The target was an acyl carrier protein from Streptomycetaceae.

Target sequence: MVRAQLAAHAELHPAADQLARTDDLYDHGLTSLASARIMLAVEGELGIEFPERLLGKALFSSIGRLTDACAELVDARSGSVTRGVAS

Starting binder: NNHPFHLSEASVRKGKRRLRKKLSDPKDVEKAIKALEKVAEKIKGVEDPKVEEEAEKIVEKELKKDKDGKLTPIVLVVILQLIAEERANQ

Computed backbone of the complex, before any changes:
């Protein structure tokens, strides 16, 4: 999901599906605008909000960090809220 | 089409409210709101396809001294939401 959002909203060099989990996204063409578009799309798709503590230059420093942050937020959400039964 | 764009006063108030919810430090809130207000002022009359890129330039300039780099993405997310909502009302 993260690599798809990167491909949709950023012009990375090389493309997101060819970047390693640890590659710095800003070194490969990520812009501030693209990062904001990706955050907005991810928040909408997953039904989450990125908290202030996760936001900063490090969040987009790698695909791994972004993926791990999303997983943490999804896990925290489901620990206190029942998932919708219709999907 | 390249029609002029602007954020309404209602949209700006909505953005300020969202920024206050996202940020805990009053100094960060003040900086973020100042950046939003600057964007609203500077994008008046900017052609619609270019408005998001212009907003990026303004926010980066206003917040370049932000230590953690966290305010730029937070402010831009709010601005993108407002722009999308303003476009939907047109």
């Amino acid at each position: 999901m993260v690599r798809a959002q990167l491909a949709a909203h950023a012009e990375l060099h090389p493309a997101a599906d060819q970047l390693a989990r640890t590659d710095d996204l800003y070194d490969h063409g990520l812009t501030s605008l693209a990062s904001a578009r990706i955050m907005l799309a991810v928040e909408g798709e997953l039904g989450i909000e990125f908290p202030e503590r996760l936001l900063g230059k490090a969040l987009f420093s790698s695909i791994g960090r972004l993926t791990d942050a999303c997983a943490e937020l999804v896990d925290a959400r489901s620990g206190s809220v029942t998932r919708g039964v219709a999907s | 089409n390249n029609h002029p764009f602007h954020l309404s006063e209602a949209s700006v108030r909505k953005g300020k409210r969202r920024l206050r919810k996202k940020l805990s430090d009053p100094k960060d809130v003040e900086k973020a709101i100042k950046a939003l207000e600057k964007v609203a002022e500077k994008i008046k009359g900017v052609e619609d396809p270019k408005v998001e890129e212009e907003a990026e330039k303004i926010v980066e300039k206003e917040l370049k001294k932000d230590k953690d780099g966290k305010l730029t993405p937070i402010v831009l997310v709010v601005i993108l939401q407002l722009i999308a909502e303003e476009r939907a009302n047109q």

All structures and binding effects described here were inferred by computation, and none was observed experimentally.

## Round 1: K50D and P73L

In the model, K50D and P73L rendered the binder stickier toward the target. Proline 73, in the binder's fourth helix, had only grazed target A36 and M39, whereas leucine settled against both and reached target S35, L55, G56 and F60. Filling this largely nonpolar patch probably explained the gain, although K50D, in helix 3 and without lasting target contact, was not tested separately. Both swaps were carried forward.

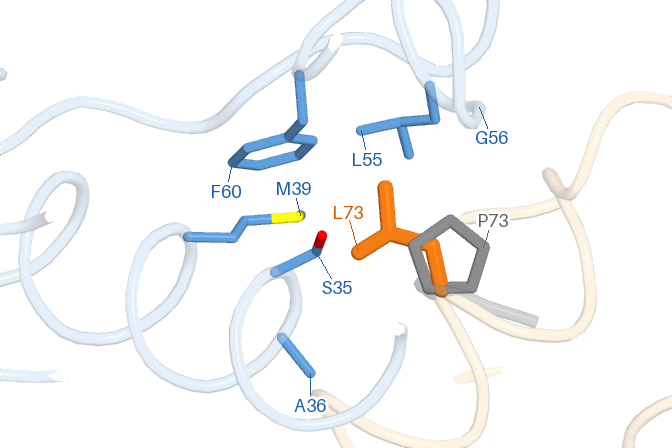
P73L, with the old side chain in gray, the new one in orange, and target S35, A36, M39, L55, G56 and F60 in blue. These views use one predicted model apiece and draw its polar contacts as dashes; a bond that most other predictions lack is treated as absent in the text.

## Round 2: L73Y and I74M

L73Y with I74M: a worse predicted binder than the running best. Tyrosine formed a hydrogen bond to target Y26 and reached target S32 and K57, but gave up target A36 and L55. Its helix 4 neighbor, methionine 74, lay against target L55 as isoleucine had. The rigid ring may have fitted the patch less well than leucine. Neither swap was kept.

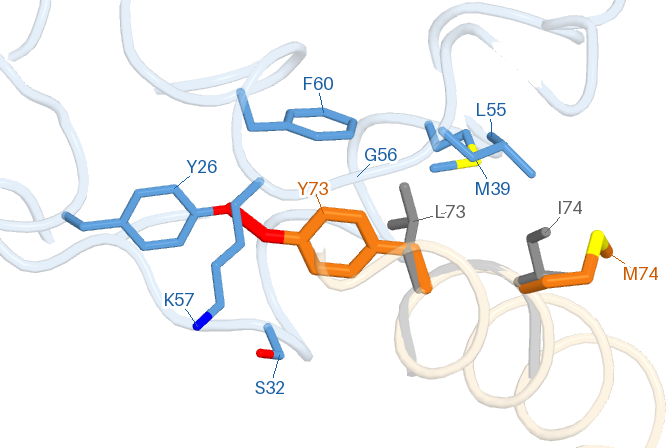
L73Y and I74M with target Y26, S32, M39, L55, G56, K57 and F60.

## Round 3: T72G and L73V

The variant with T72G and L73V was predicted to bind worse than the running best. Valine retained only target S35 from leucine's patch, suggesting that it was too short. Glycine, which tends to loosen helices, lost threonine's light touch on target S32, and binder E60 lost its hydrogen bond to that serine. The pair was dropped.

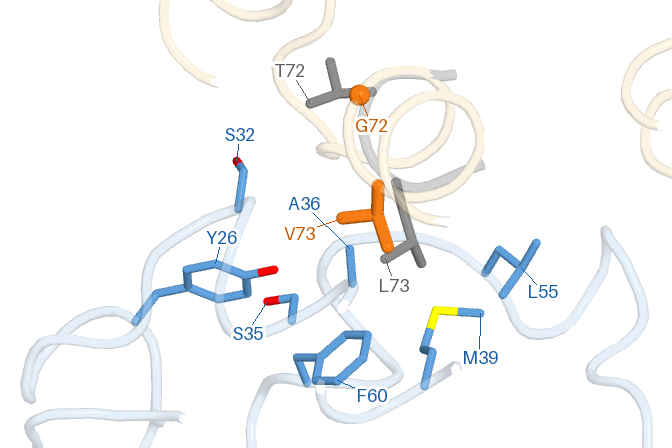
L73V and T72G with target Y26, S32, S35, A36, M39, L55 and F60.

## Round 4: L23A and D28E

As modelled, L23A and D28E left the binder about as sticky as the running best. Binder loop residue 23 still brushed target E52, and residue 28, in helix 2, still held a negative charge near it. Exchanging one acid for another presumably preserved any repulsion. Neither swap was adopted.

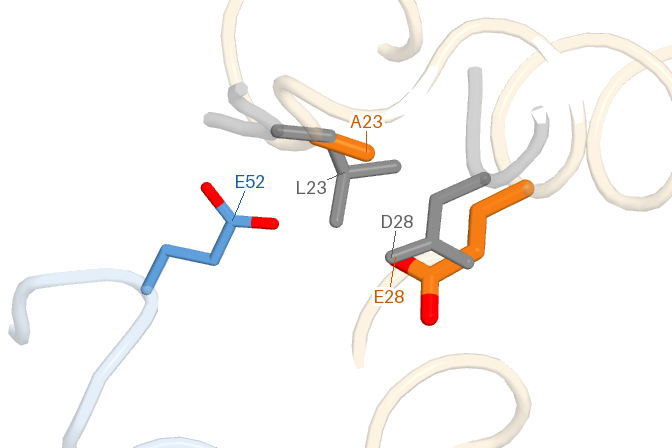
D28E and L23A beside target E52.

## Round 5: E30K and E60D

E30K with E60D: little change in predicted binding. Binder position 30, in helix 2, had no lasting target contact with either charge. In helix 3, the shorter aspartate lost the hydrogen bond to target S32, and the salt bridge from binder K22 to target E49 also disappeared. These links were perhaps dispensable, or offset by new packing of binder V77 and L80 against target L40. The running best stood.

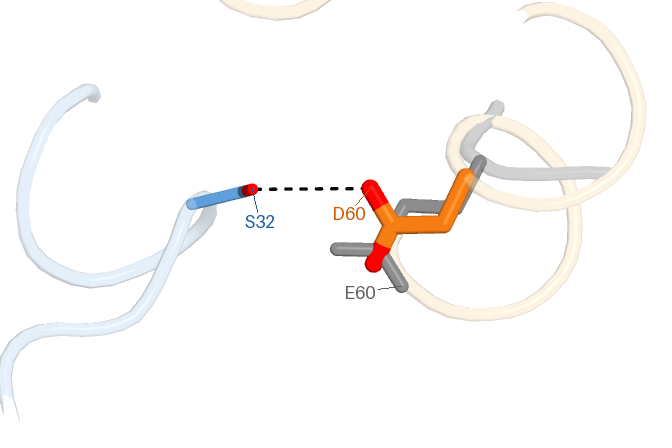
E60D beside target S32.

## Round 6: E52I

As for the E52I variant, it was expected to bind about as well as the running best. This helix 3 swap removed a salt bridge to target R37 but preserved contact with target L33, while binder V77 and L80 gained target L40. Nonpolar packing apparently could stand in for the charge pair. The swap was not retained.

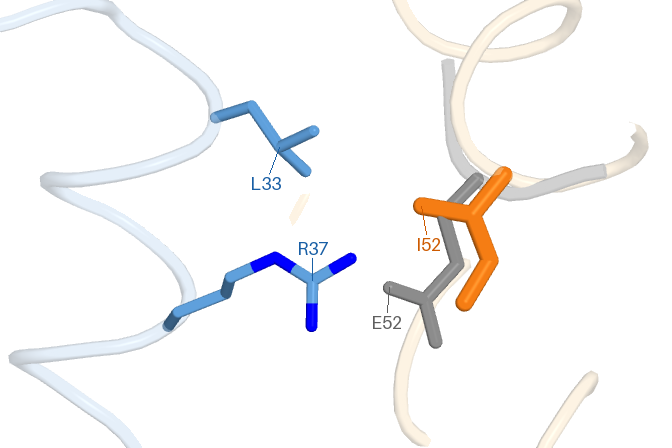
Binder E52I with target L33 and R37.

## Round 7: N1S

In the prediction, N1S made the binder stickier than the running best. Neither asparagine nor serine, at the tip of the binder's N-terminal loop, made lasting contact with the target, so the contacts did not explain the gain. N1S joined K50D and P73L in the running best.

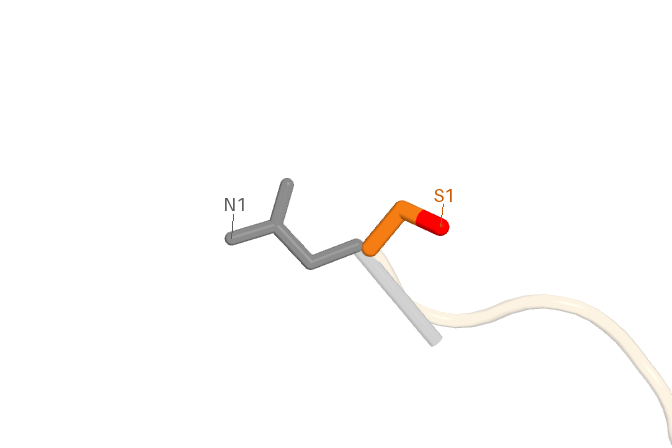
N1S, with no target residue near enough to draw.

## Round 8: E56D and G69P

E56D with G69P: a far worse binder, by prediction. Binder E56, in helix 3, had accepted hydrogen bonds from the backbone of target S32 and L33. Aspartate, one carbon shorter, still touched L33 but made neither bond.

Proline 69 lost glycine's slight contact with target G56 and K57, and the backbone bond from binder D68 to target K57 broke. Binder E52 also left target L33, and binder L73 left target L55. Shortened reach, a stiffened loop or both could have been responsible. Both swaps were discarded.

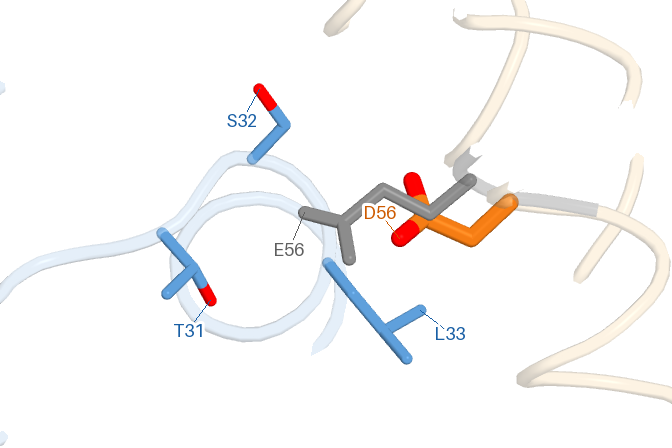
E56D with target T31, S32 and L33.

## Round 9: P49K and T72I

The variant carrying P49K and T72I was predicted to bind better than the running best. Binder position 49 remained without lasting target contact, and position 72 still only skimmed target S32, so the contacts offered no explanation. Lysine and isoleucine may have suited helices 3 and 4 better than proline and threonine. Both entered the running best.

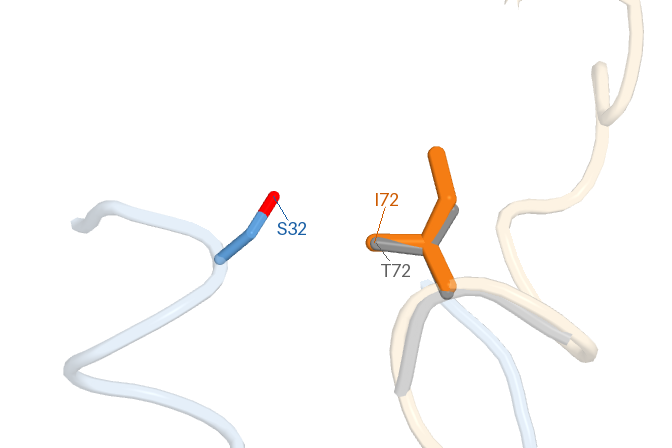
T72I beside target S32.

## Round 10: H6S

In the model, H6S rendered the binder neither appreciably more nor less sticky. This binder loop position had no persistent target contact before or after, consistent with the neutral result. Histidine was retained.

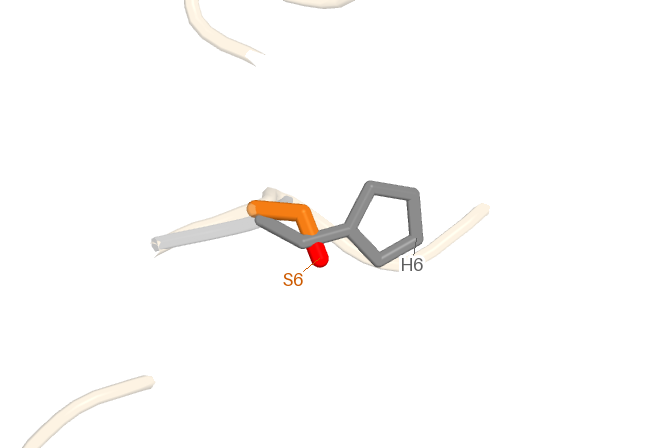
H6S, with no target residue close enough to show.

## Round 11: E60H and D68K

E60H with D68K: essentially no change in computed binding. Histidine preserved the hydrogen bond to target S32 and also rested against it. Binder loop residue 68 held target K57 backbone to backbone, which probably explained why that bond survived a charge reversal. The running best was unchanged.

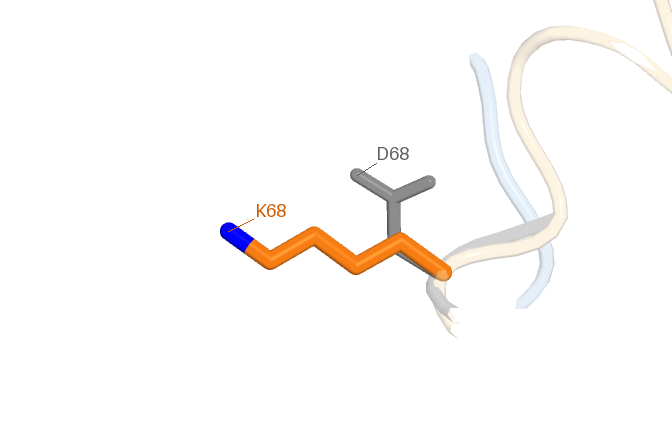
D68K, shown without target residues because none lay close enough.

## Round 12: D28N and L80F

The D28N and L80F variant was predicted to bind far worse than the running best. Asparagine removed a like charge near target E52, ordinarily a welcome change. In helix 4, however, phenylalanine kept target L33, A36 and R37 but lost target L40, while binder E52 lost its contacts with target L33 and R37. Crowding by the ring seemed the likelier cause, though the swaps were not separated. Both were rejected.

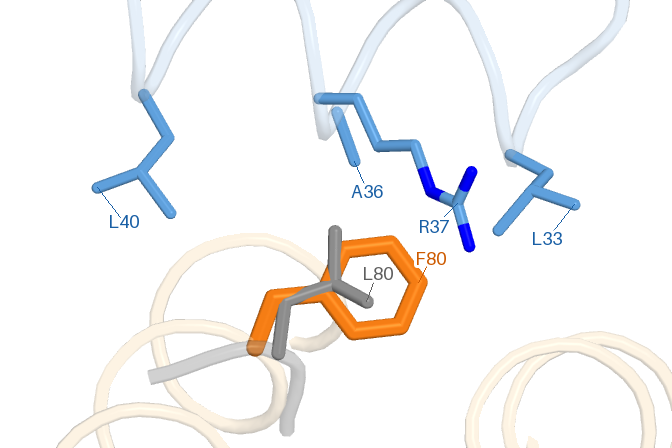
L80F with target L33, A36, R37 and L40.

## Round 13: E53R and L76K

As computed, E53R and L76K made the binder less sticky than the running best. Arginine, in helix 3, lost a faint contact with target L33. Lysine, in helix 4, replaced leucine's packing against target S32 with a hydrogen bond. Binder K22 and L23 gained contacts, but binder E56 lost its bonds to the target backbone and binder E52 left target L33. The added positive charge may have disturbed this acidic cluster. Neither swap was kept.

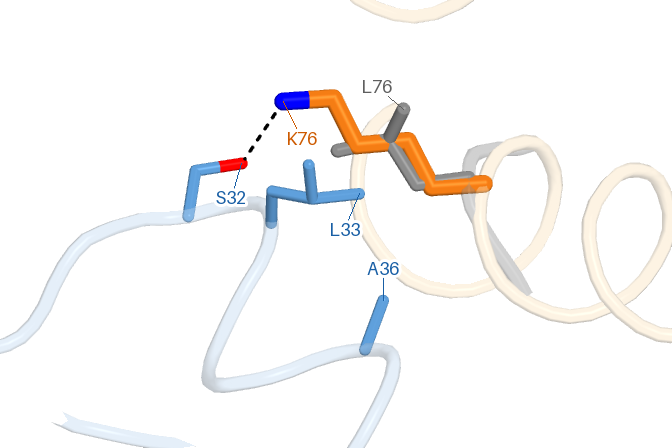
L76K with target S32, L33 and A36.

## Round 14: R13E and E37D

R13E with E37D: about the same predicted binding. These positions, in binder helices 1 and 2, had no lasting hold on the target in either form, which probably made even a charge reversal tolerable. The running best stood.

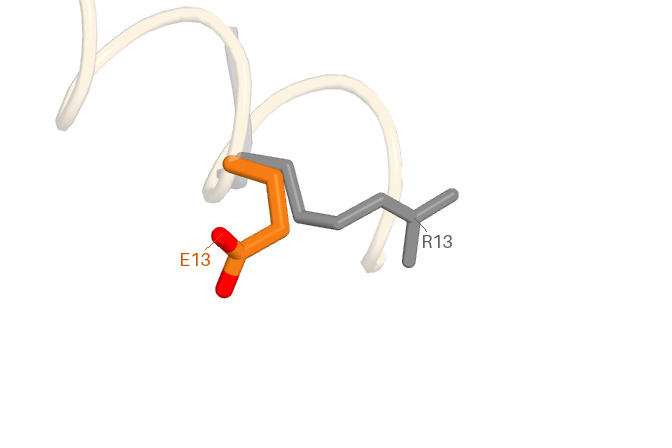
R13E, with no target residue within drawing distance.

## Round 15: E52D and E53K

As for the variant with E52D and E53K, it was expected to bind much like the running best. Aspartate preserved both the packing against target L33 and the salt bridge to target R37, while lysine grazed L33 as glutamate had. Binder position 52 evidently tolerated a shorter acid. Neither swap was carried forward.

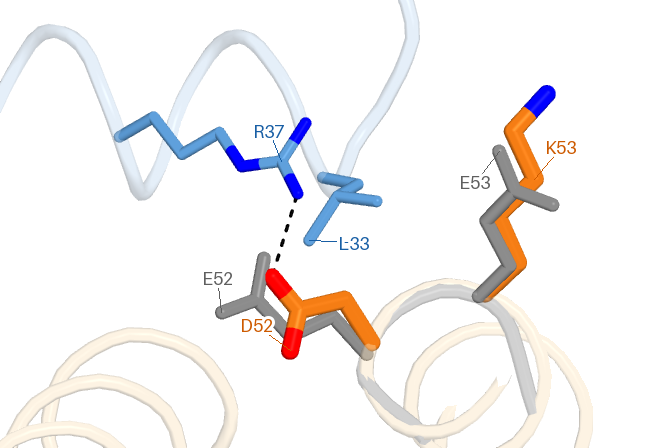
Binder E52D and E53K with target L33 and R37.

## Round 16: D68R and L73F

In the model, D68R and L73F rendered the binder far less sticky than the running best. Arginine maintained the backbone bond to target K57. Phenylalanine held target S35 and F60 but surrendered target A36, M39, L55 and G56. Together with the tyrosine variant, this suggested that the patch accommodated a branched aliphatic chain better than a flat ring. The pair was dropped.

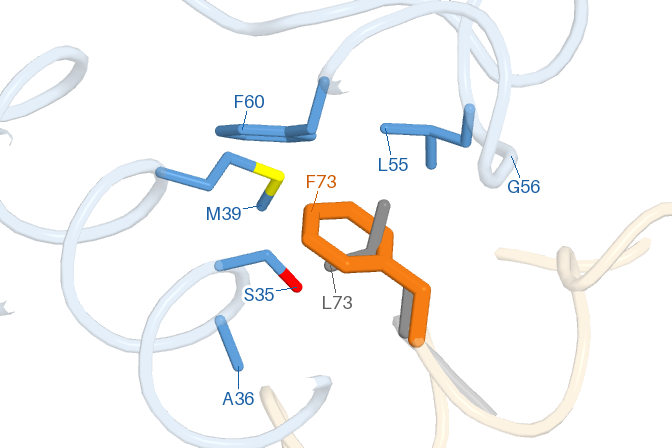
L73F with target S35, A36, M39, L55, G56 and F60.

## Round 17: L23Y and D28E

L23Y with D28E: a worse predicted binder. Tyrosine pressed against target E52 and binder E28 no longer lay near it, but binder S24 lost its hydrogen bonds to that residue. Since D28E had been tolerated alongside L23A, the bulky tyrosine was the likelier cause, perhaps by displacing a useful polar contact. The running best was retained.

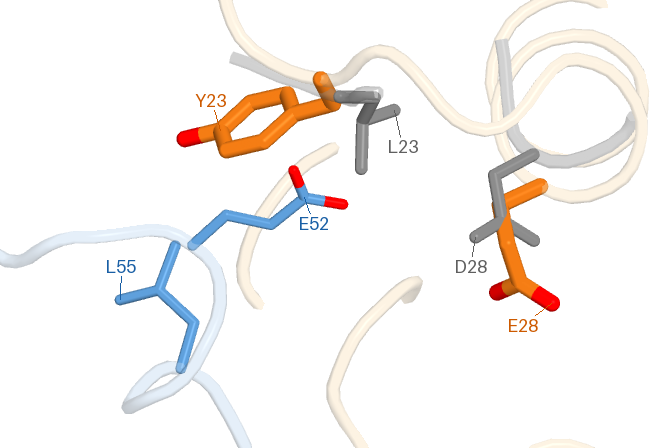
L23Y and D28E with target E52 and L55.

## Round 18: E56F and L76F

The variant bearing E56F and L76F was computed to bind far worse than the running best. Binder F56 lay against target S32 and L33 but could not accept their backbone hydrogen bonds. Binder residue 76 shifted from target S32 to L33 and A36, binder E52 and L80 lost target L33, and binder E60 lost its bond to target S32. The rings probably crowded a site that favored polar recognition. Both were discarded.

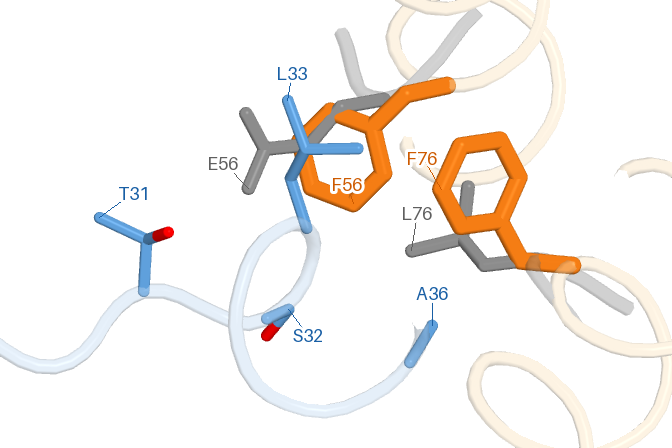
E56F and L76F with target T31, S32, L33 and A36.

## Round 19: D68W and I74F

As modelled, D68W and I74F left the binder far less sticky than the running best. Tryptophan lay against target Y26, and the backbone bond to target K57 was gone. Phenylalanine still touched target L55, but binder L73 lost target L55 and G56, while binder L23 gained target E52. Either large ring might have shifted the binder on its target. Neither was kept.

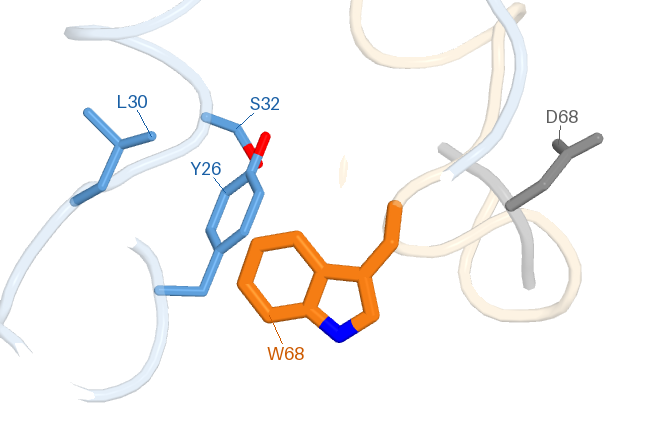
D68W, with the old binder laid onto the new pose, near target Y26, L30 and S32.

## The final design

The overall best came from round 9 and carried N1S, P49K, K50D, T72I and P73L. It was predicted to bind far better than the starting design, through a confidently modelled interface.

Final binder: SNHPFHLSEASVRKGKRRLRKKLSDPKDVEKAIKALEKVAEKIKGVEDKDVEEEAEKIVEKELKKDKDGKLILIVLVVILQLIAEERANQ

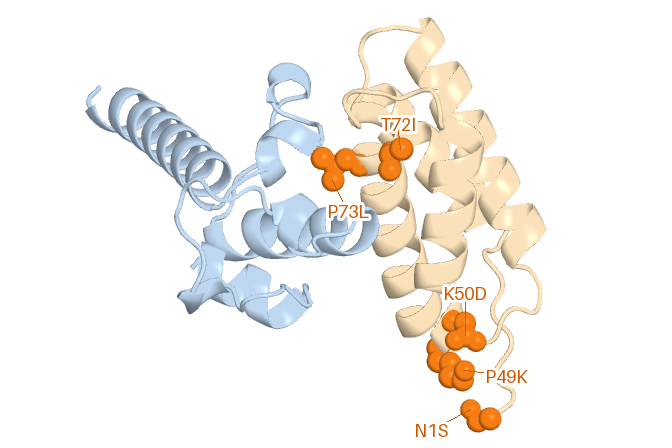
The final complex, with the target in pale blue, the binder in pale orange and side chains differing from the start as orange spheres.

The predictions favored an aliphatic face on binder helix 4: leucine 73 on the patch around target M39, L55 and F60, leucine 80 against target L33, A36, R37 and L40, and I74, L76 and V77 between them. Around that face, they favored a full-length glutamate at binder 56 for the backbone of target S32 and L33, a loop presenting the backbone of residue 68 to target K57, and binder S24 and K70 as polar partners for target E52. Binder positions 52 and 60 tolerated varied side chains.

The changes to avoid, each seen only within a paired swap, were aromatic rings at binder 23, 56, 68, 73, 74, 76 or 80, shorter side chains at 56 or 73, lysine at 76, proline at 69 and glycine at 72.